Side-chain chemistry of a minibinder for a Cutibacterium NUDIX protein

This site on a NUDIX domain-containing protein from Cutibacterium posed a mixed chemical problem. Nonpolar side chains lay on its strands and loops, close to several glutamates, an arginine and exposed backbone groups. A binder had to cover the oily surface without leaving the polar groups short of water or of hydrogen-bond partners.

Target sequence: MDMKAKGIRVRAAGIMRTPEGILLQRKQGDKVWALPGGRVEIGERTAEALVREFDEEFGLRITVGERVAVLENLFSHRGVEFHSIEFYYHVTPTVSLIEGITTQESDLETEFWTPKCGLEVRPVQCVELLRRGW

Starting binder, a helical protein of 81 residues: SSEERERRFAAQRTPEGKEATRRLRSLLARVARSRDPAEKARLLGEARRVVREEGDAVPPLTLFLYRFHVKAFAREQAAAQ

At the start, binder helix 1 lay against target Trp33, Glu109 and Glu111. Helix 2 ran beside the target loop around Leu97, and helix 4 covered a nonpolar patch that included target Met16, Leu23, Phe58 and Phe112. All structures and effects on binding were computed by a predictive model, not measured. Each variant was made from, and compared with, the best design so far, called the template.

1. Given Lys18 to Ile in helix 2 and Phe64 to His in helix 4, the model expected greatly diminished binding. Lys18 had no steady partner, whereas Phe64 had rested on target Met16, Thr18, Pro93 and Phe112. The variant could not be placed reliably, so its contacts were unknown. A smaller, more polar ring probably suited that largely nonpolar patch poorly.

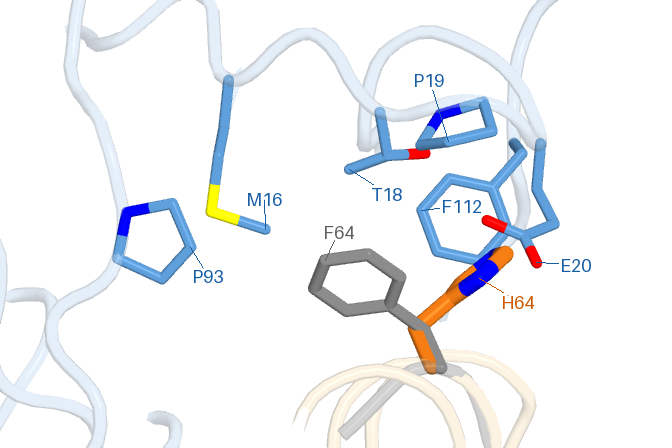
Phe64 to His, laid onto the template's pose near target Met16, Thr18, Pro93 and Phe112, with the old side chain gray, the new one orange and target residues blue. Throughout, dashed lines are the polar contacts of just the one model drawn; some don't hold up in repeat predictions, and the text doesn't count them.

2. This variant carried Phe9 to Ile and Arg13 to Thr in helix 1, with Phe64 to Thr and Arg67 to Tyr in helix 4; predicted affinity fell far below the template's. Position 9 left target Trp33, and position 13 lost its salt bridge to target Glu109. Thr64 reached target Met16 and Thr18 but no longer Pro93 or Phe112, while Tyr67 replaced a salt bridge to target Glu20 with a hydrogen bond. Lost packing and lost charge pairing could both have contributed.

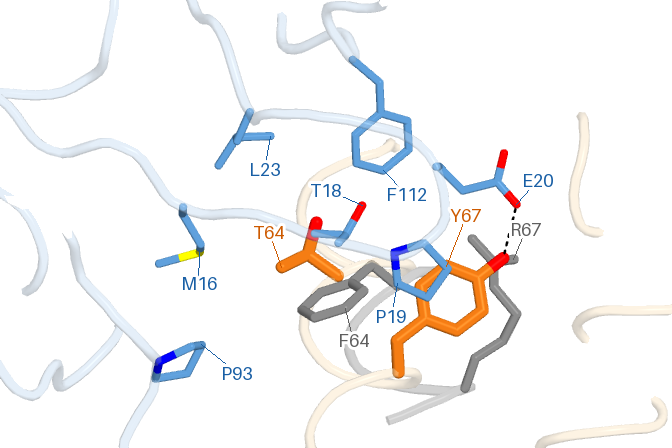
Phe64 to Thr and Arg67 to Tyr, with target Met16, Thr18, Glu20 and Phe112.

3. For Phe9 to Lys with Thr21 to Asn in helix 2, the computed effect on binding was favorable. Phe9 had lain against target Trp33 and Glu109. Lys9 still met the tryptophan, and added a salt bridge to target Glu111 and a hydrogen bond to the backbone of target Thr110. Lysine's hydrocarbon stem and charged tip can serve both kinds of neighbor. Position 21 had no steady contact either way, but neither change was tested alone. This variant became the template.

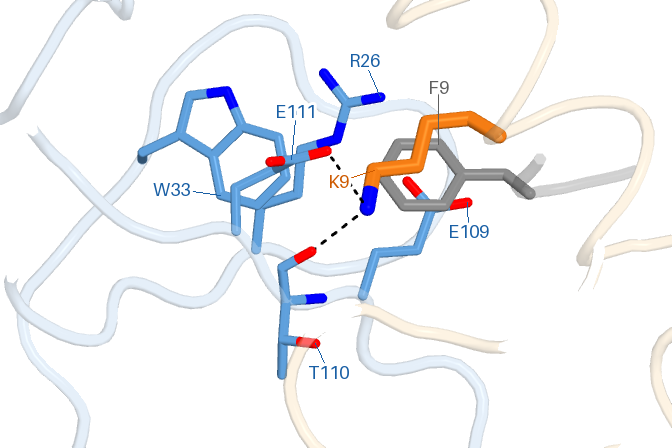
Phe9 to Lys, with target Trp33, Glu109, Thr110 and Glu111.

4. Given Lys9 to Glu and Arg13 to Asn, binding was expected to be much weaker. Glu9 paired with target Arg26 but sat close to target Glu109 and Glu111, and binder Glu6 lost its own pairing with that arginine. Asn13 offered target Glu109 a hydrogen bond in place of a salt bridge. Repulsion from this acidic strand was a likely cause.

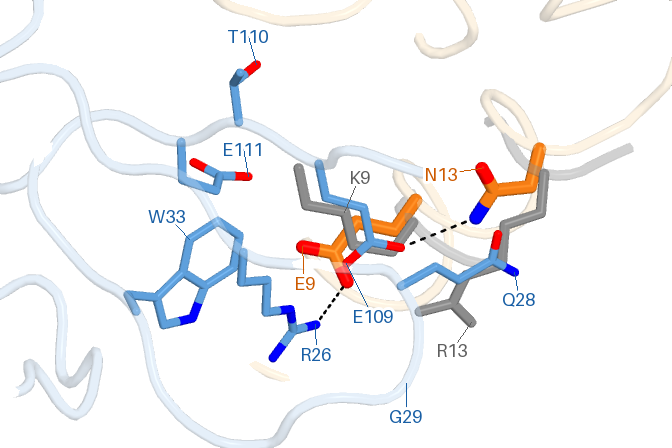
Lys9 to Glu and Arg13 to Asn, with target Arg26, Glu109 and Glu111.

5. The variant combined Arg13 to Lys, Arg25 to Lys, Leu61 to Ile and Phe64 to Leu; modelled affinity decreased sharply. In the template, Arg25 of helix 2 hydrogen-bonded to the backbone of target Phe58, and Leu61 of helix 4 nestled against target Leu23, Phe58 and Thr110. No dependable binding geometry emerged for the variant. Each change preserved charge or nonpolar character, which suggested that shape mattered at one or more of these positions.

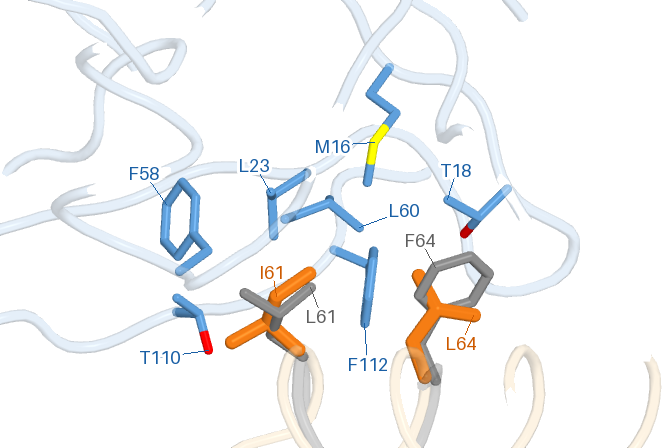
Leu61 to Ile and Phe64 to Leu, with target Met16, Leu23, Phe58 and Phe112.

6. For Arg33 to Pro in helix 2 and Leu61 to Asp, the predicted effect was strongly unfavorable. Arg33 had only grazed target Glu99, and the model could not settle on a placement for the variant. Aspartate would bring a charge against nonpolar target Leu23 and Phe58, while proline, lacking an amide hydrogen, can disrupt a helix. Either could have done harm.

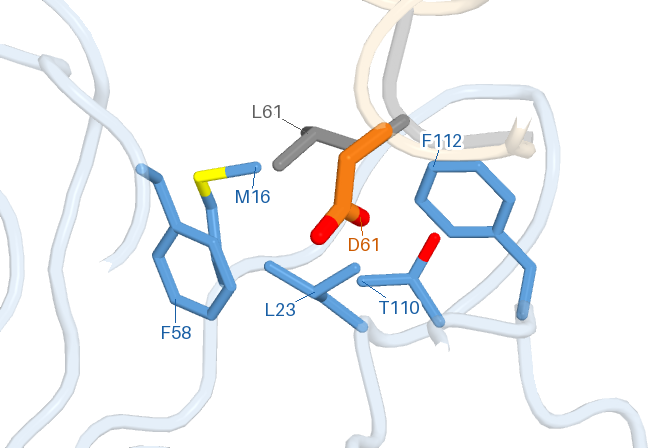
Leu61 to Asp, laid onto the template's pose near target Leu23, Phe58 and Thr110.

7. Given Arg25 to Leu and Ala32 to Tyr in helix 2, plus Phe68 to Leu and Ala72 to Gly in helix 4, the model expected diminished binding. Tyr32 spread over target Leu97, Ile98 and Glu99. However, Leu25 met target Gln104 and lacked arginine's hydrogen bond, Leu68 kept target Val95 but lost Thr94, and Gly72 had no steady partner. The added aromatic surface apparently did not offset the losses.

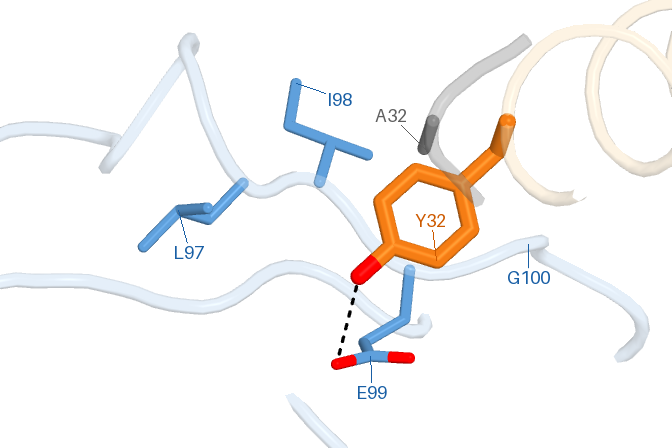
Ala32 to Tyr, with target Leu97, Ile98 and Glu99.

8. This variant carried Lys9 to Phe and, in helix 4, His69 to Leu; predicted affinity roughly matched that of the template, which was retained. Phe9 gave up lysine's polar bonds but lay against target Arg26, Trp33 and Glu109. Either residue at position 69 only brushed target Ile98. Packing may have substituted for charge pairing, a reason not to credit Lys9 alone for the gain in variant 3.

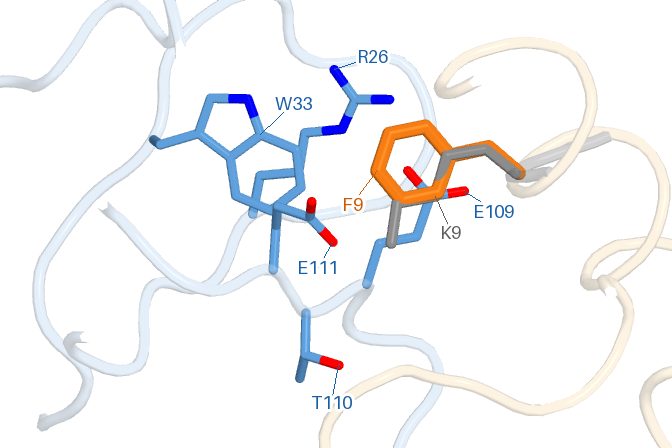
Lys9 to Phe, with target Arg26, Trp33 and Glu109.

9. For Lys9 to Phe, Arg22 to Gln, Ala47 to Gly and Phe64 to His, the modelled effect was unfavorable. His64 kept target Thr18 and Phe112 and hydrogen-bonded to target Glu20, but lost target Met16 and Pro93. Gln22 in helix 2 shed only marginal contacts, and Phe9 had been tolerated before. Reduced nonpolar cover was a plausible cause, although Gly47, away from the interface, might also have loosened helix 3.

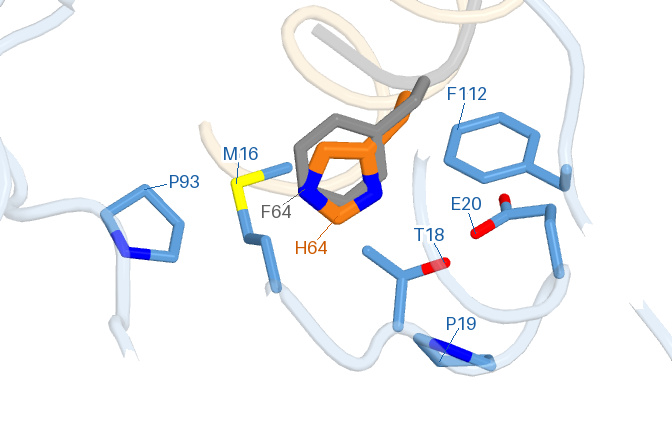
Phe64 to His, with target Met16, Thr18, Glu20, Pro93 and Phe112.

10. Given Arg25 to Lys and, in helix 4, Lys71 to Tyr, weaker binding was expected. Lys25 lost the hydrogen bond to the backbone of target Phe58 and merely skimmed the target loop from Ile101 to Gln104. Position 71 lost only a faint contact with target Pro19. Arginine's long reach and flat, hydrogen-bonding head therefore seemed to supply something that charge alone did not.

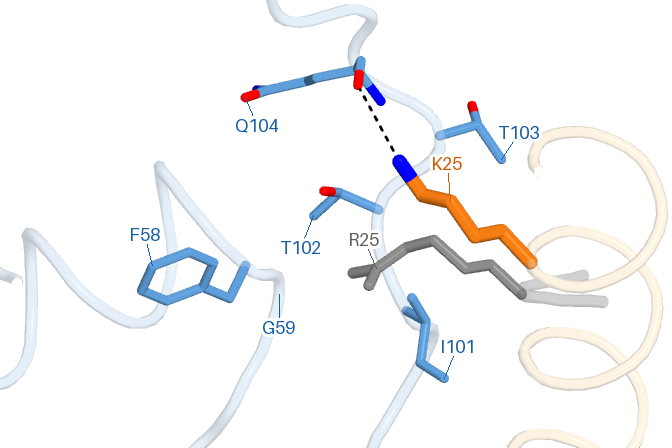
Arg25 to Lys, with target Phe58 and Ile101 through Gln104.

11. The variant combined Arg5 to Tyr in helix 1 with Arg25 to Gln, Leu61 to Val and Ala72 to Glu; computed affinity dropped steeply. Tyr5 gained target Trp33 but lost a hydrogen bond to the backbone of target Cys117, and Gln25 lost the one to target Phe58. Glu72 leaned on target Val95. Val61 kept leucine's partners, so the missing hydrogen bonds were the more visible explanation, though the shorter valine may also have fitted less snugly.

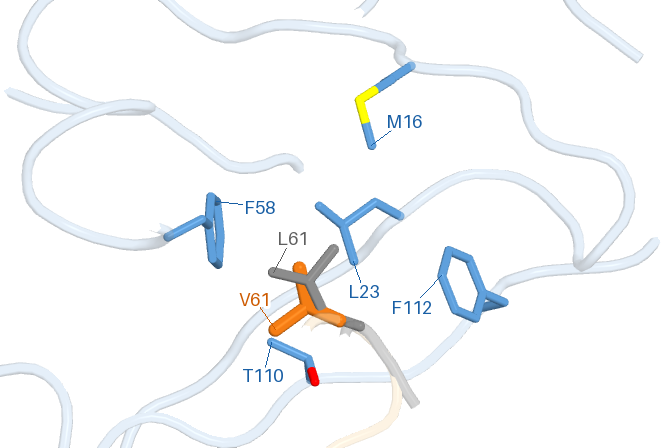
Leu61 to Val, with target Leu23, Phe58 and Thr110.

12. For Lys9 to Leu and Arg22 to Ala, the predicted effect was about neutral, and the template stood. Leu9 touched only target Glu109, giving up target Trp33, Thr110 and Glu111. Ala22 lost glancing contacts with target Thr103 and Glu105. Position 9 seemed fairly permissive, although the contacts did not explain why those losses cost so little.

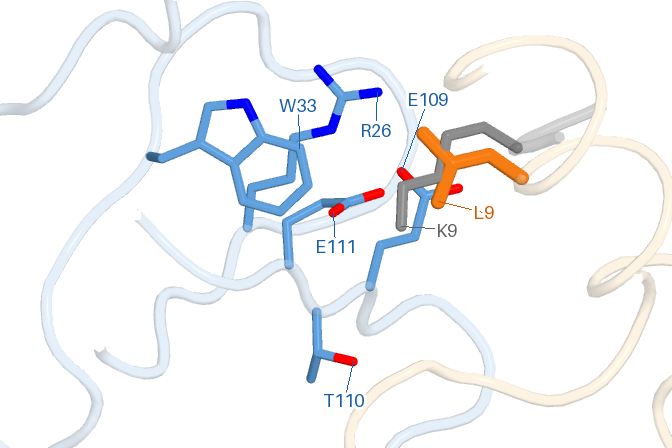
Lys9 to Leu, with target Trp33, Glu109 and Glu111.

13. Given Ser1 to Gly at the N-terminus, Ala29 to Ile in helix 2, and Tyr66 to His and Phe68 to Met in helix 4, the model expected improved binding. Phe68 had covered target Thr94 and Val95, whereas Met68 lay on target Pro93 and Val95. Ile29 lightly touched target Thr103, and positions 1 and 66 had no steady partners. Flexible methionine may have followed the nonpolar surface better, but its share could not be separated. All four changes entered the template.

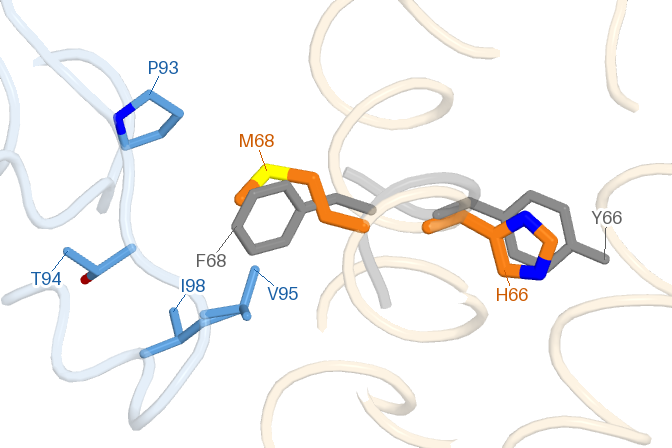
Phe68 to Met and Tyr66 to His, with target Pro93, Thr94 and Val95.

14. This variant carried Arg13 to Thr and Leu61 to Phe; predicted affinity decreased greatly. Thr13 lost both the packing against target Gln28 and the salt bridge to target Glu109. Phe61 kept leucine's neighbors and added target Leu60, but its backbone hydrogen bond to target Thr110 disappeared, as did the bond from binder Lys9 to that residue. The larger ring may have pushed the binder off this strand, compounding the lost charge pair.

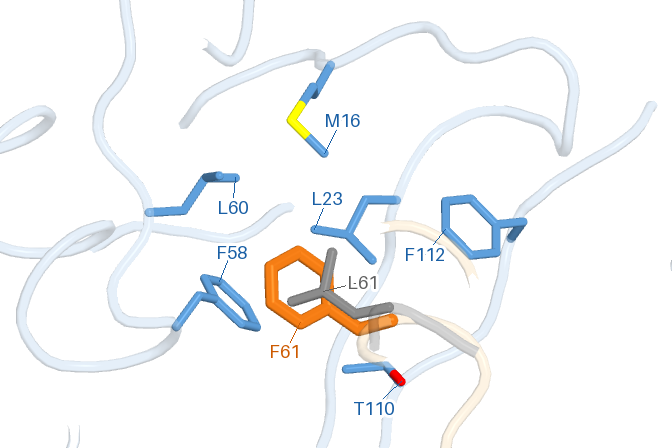
Leu61 to Phe, with target Leu23, Phe58, Leu60 and Thr110.

15. For Ile29 to Tyr and Met68 to Asn, the computed effect was unfavorable. Tyr29 gained packing against target Ile98 and Glu99, but Asn68 let go of target Pro93 and Val95, and binder Leu61 lost its backbone hydrogen bond. A short polar amide was probably a poor substitute for methionine on that nonpolar surface.

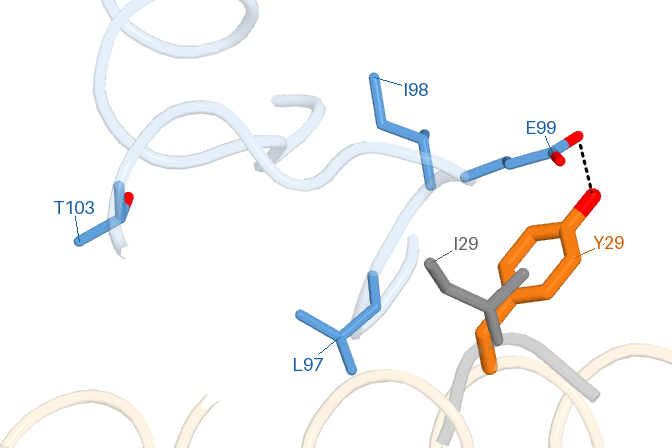
Ile29 to Tyr, with target Leu97, Ile98, Glu99 and Thr103.

16. Given Arg52 to Glu in helix 3 and His69 to Leu, stronger binding was expected. Position 52 had no steady contact, and Leu69 kept target Val95 while losing target Ile98. Elsewhere, binder Asn21 and Arg25 gained hydrogen bonds to the backbones of target Thr102 and Ile98, respectively. Since Leu69 had brought no net gain alongside Phe9 in variant 8, the benefit may have been indirect, through a better seating of helix 2. Both changes joined the template.

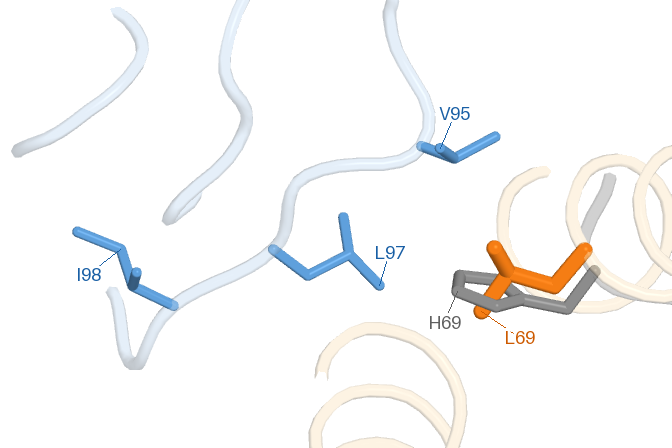
His69 to Leu, with target Val95, Leu97 and Ile98.

17. The variant combined Arg25 to Asn and Leu28 to Ile in helix 2, Pro59 to Val in a loop, and Pro60 to Arg in helix 4; modelled affinity fell sharply. Asn25 lost the bonds to the backbone of target Phe58 and Ile98. Ile28 met target Ile101, and Val59 stayed peripheral. Arg60 formed salt bridges with target Glu20 and Glu111 but lost proline's contact with target Thr110, and the binder shifted. The new charge pairs evidently could not make up for the disturbed fit.

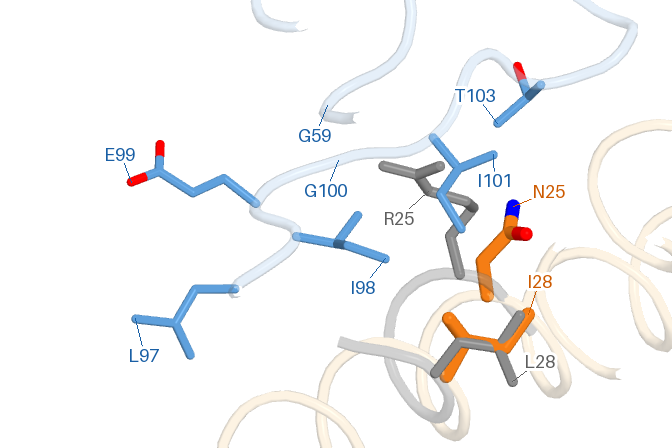
Arg25 to Asn and Leu28 to Ile, with target Leu97, Ile98, Ile101 and Thr103.

18. For Lys9 to Phe, Lys18 to Ile, Asn21 to Thr and Ala47 to Gly, the predicted effect was strongly unfavorable. In this template Lys18 paired with target Glu105 and Asn21 bonded to target Thr102. Both links vanished, along with the bond from binder Arg25 to target Ile98. Phe9 again lay on target Trp33 and Glu109, an arrangement tolerated earlier, so a loosened helix 2 was the likelier cause, perhaps with some destabilization from Gly47.

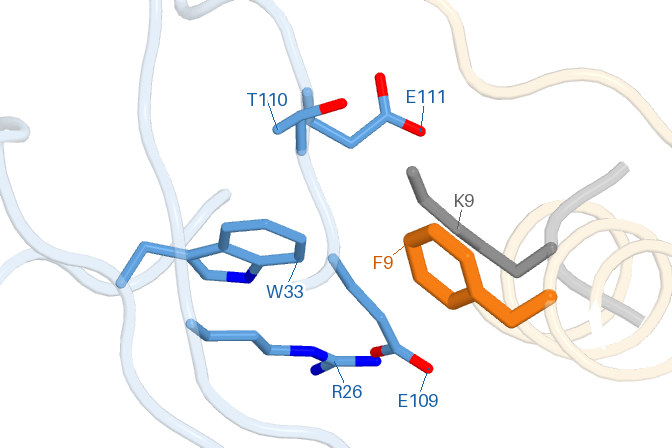
Lys9 to Phe, with target Trp33, Glu109, Thr110 and Glu111.

The best design was variant 16, predicted to bind far better than the start. It carried Ser1 to Gly, Phe9 to Lys, Thr21 to Asn, Ala29 to Ile, Arg52 to Glu, Tyr66 to His, Phe68 to Met and His69 to Leu.

Final sequence: GSEERERRKAAQRTPEGKEANRRLRSLLIRVARSRDPAEKARLLGEARRVVEEEGDAVPPLTLFLHRMLVKAFAREQAAAQ

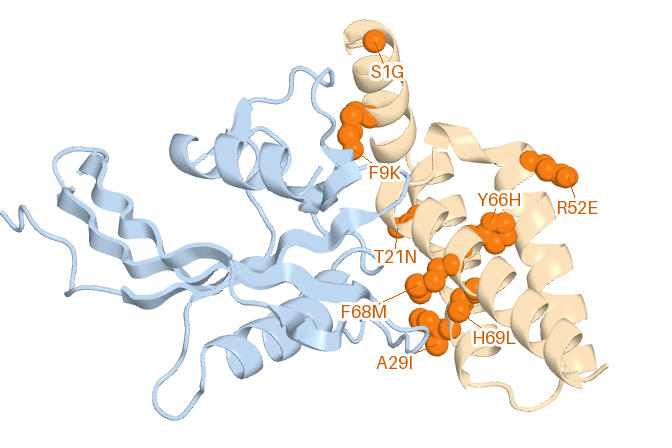
The final complex, with the target pale blue, the binder pale orange and side chains that differ from the start as orange spheres.

The predictions favored a closely fitted nonpolar face on helix 4: Leu61 against target Leu23 and Phe58, Phe64 across target Met16, Pro93 and Phe112, and Met68 and Leu69 by target Val95. Around it they favored long basic side chains, with Arg25 bonding to target backbone, Arg13 paired with target Glu109, and Arg5 reaching the backbone of target Cys117. Lys18 and Asn21 added polar links to the target loop in the final design. Position 9 accepted lysine, phenylalanine or leucine.

The predictions disfavored variants with polar or reshaped side chains at positions 61 and 64, any tested replacement of Arg13 or Arg25 (even lysine), an acid at position 9, or a short polar residue at position 68. Variants that put glycine or proline into a helix also fared poorly. Because changes always came in groups, these preferences were inferences, but extra contacts repeatedly failed to rescue predicted binding once the nonpolar fit or the bonds to target backbone had been lost.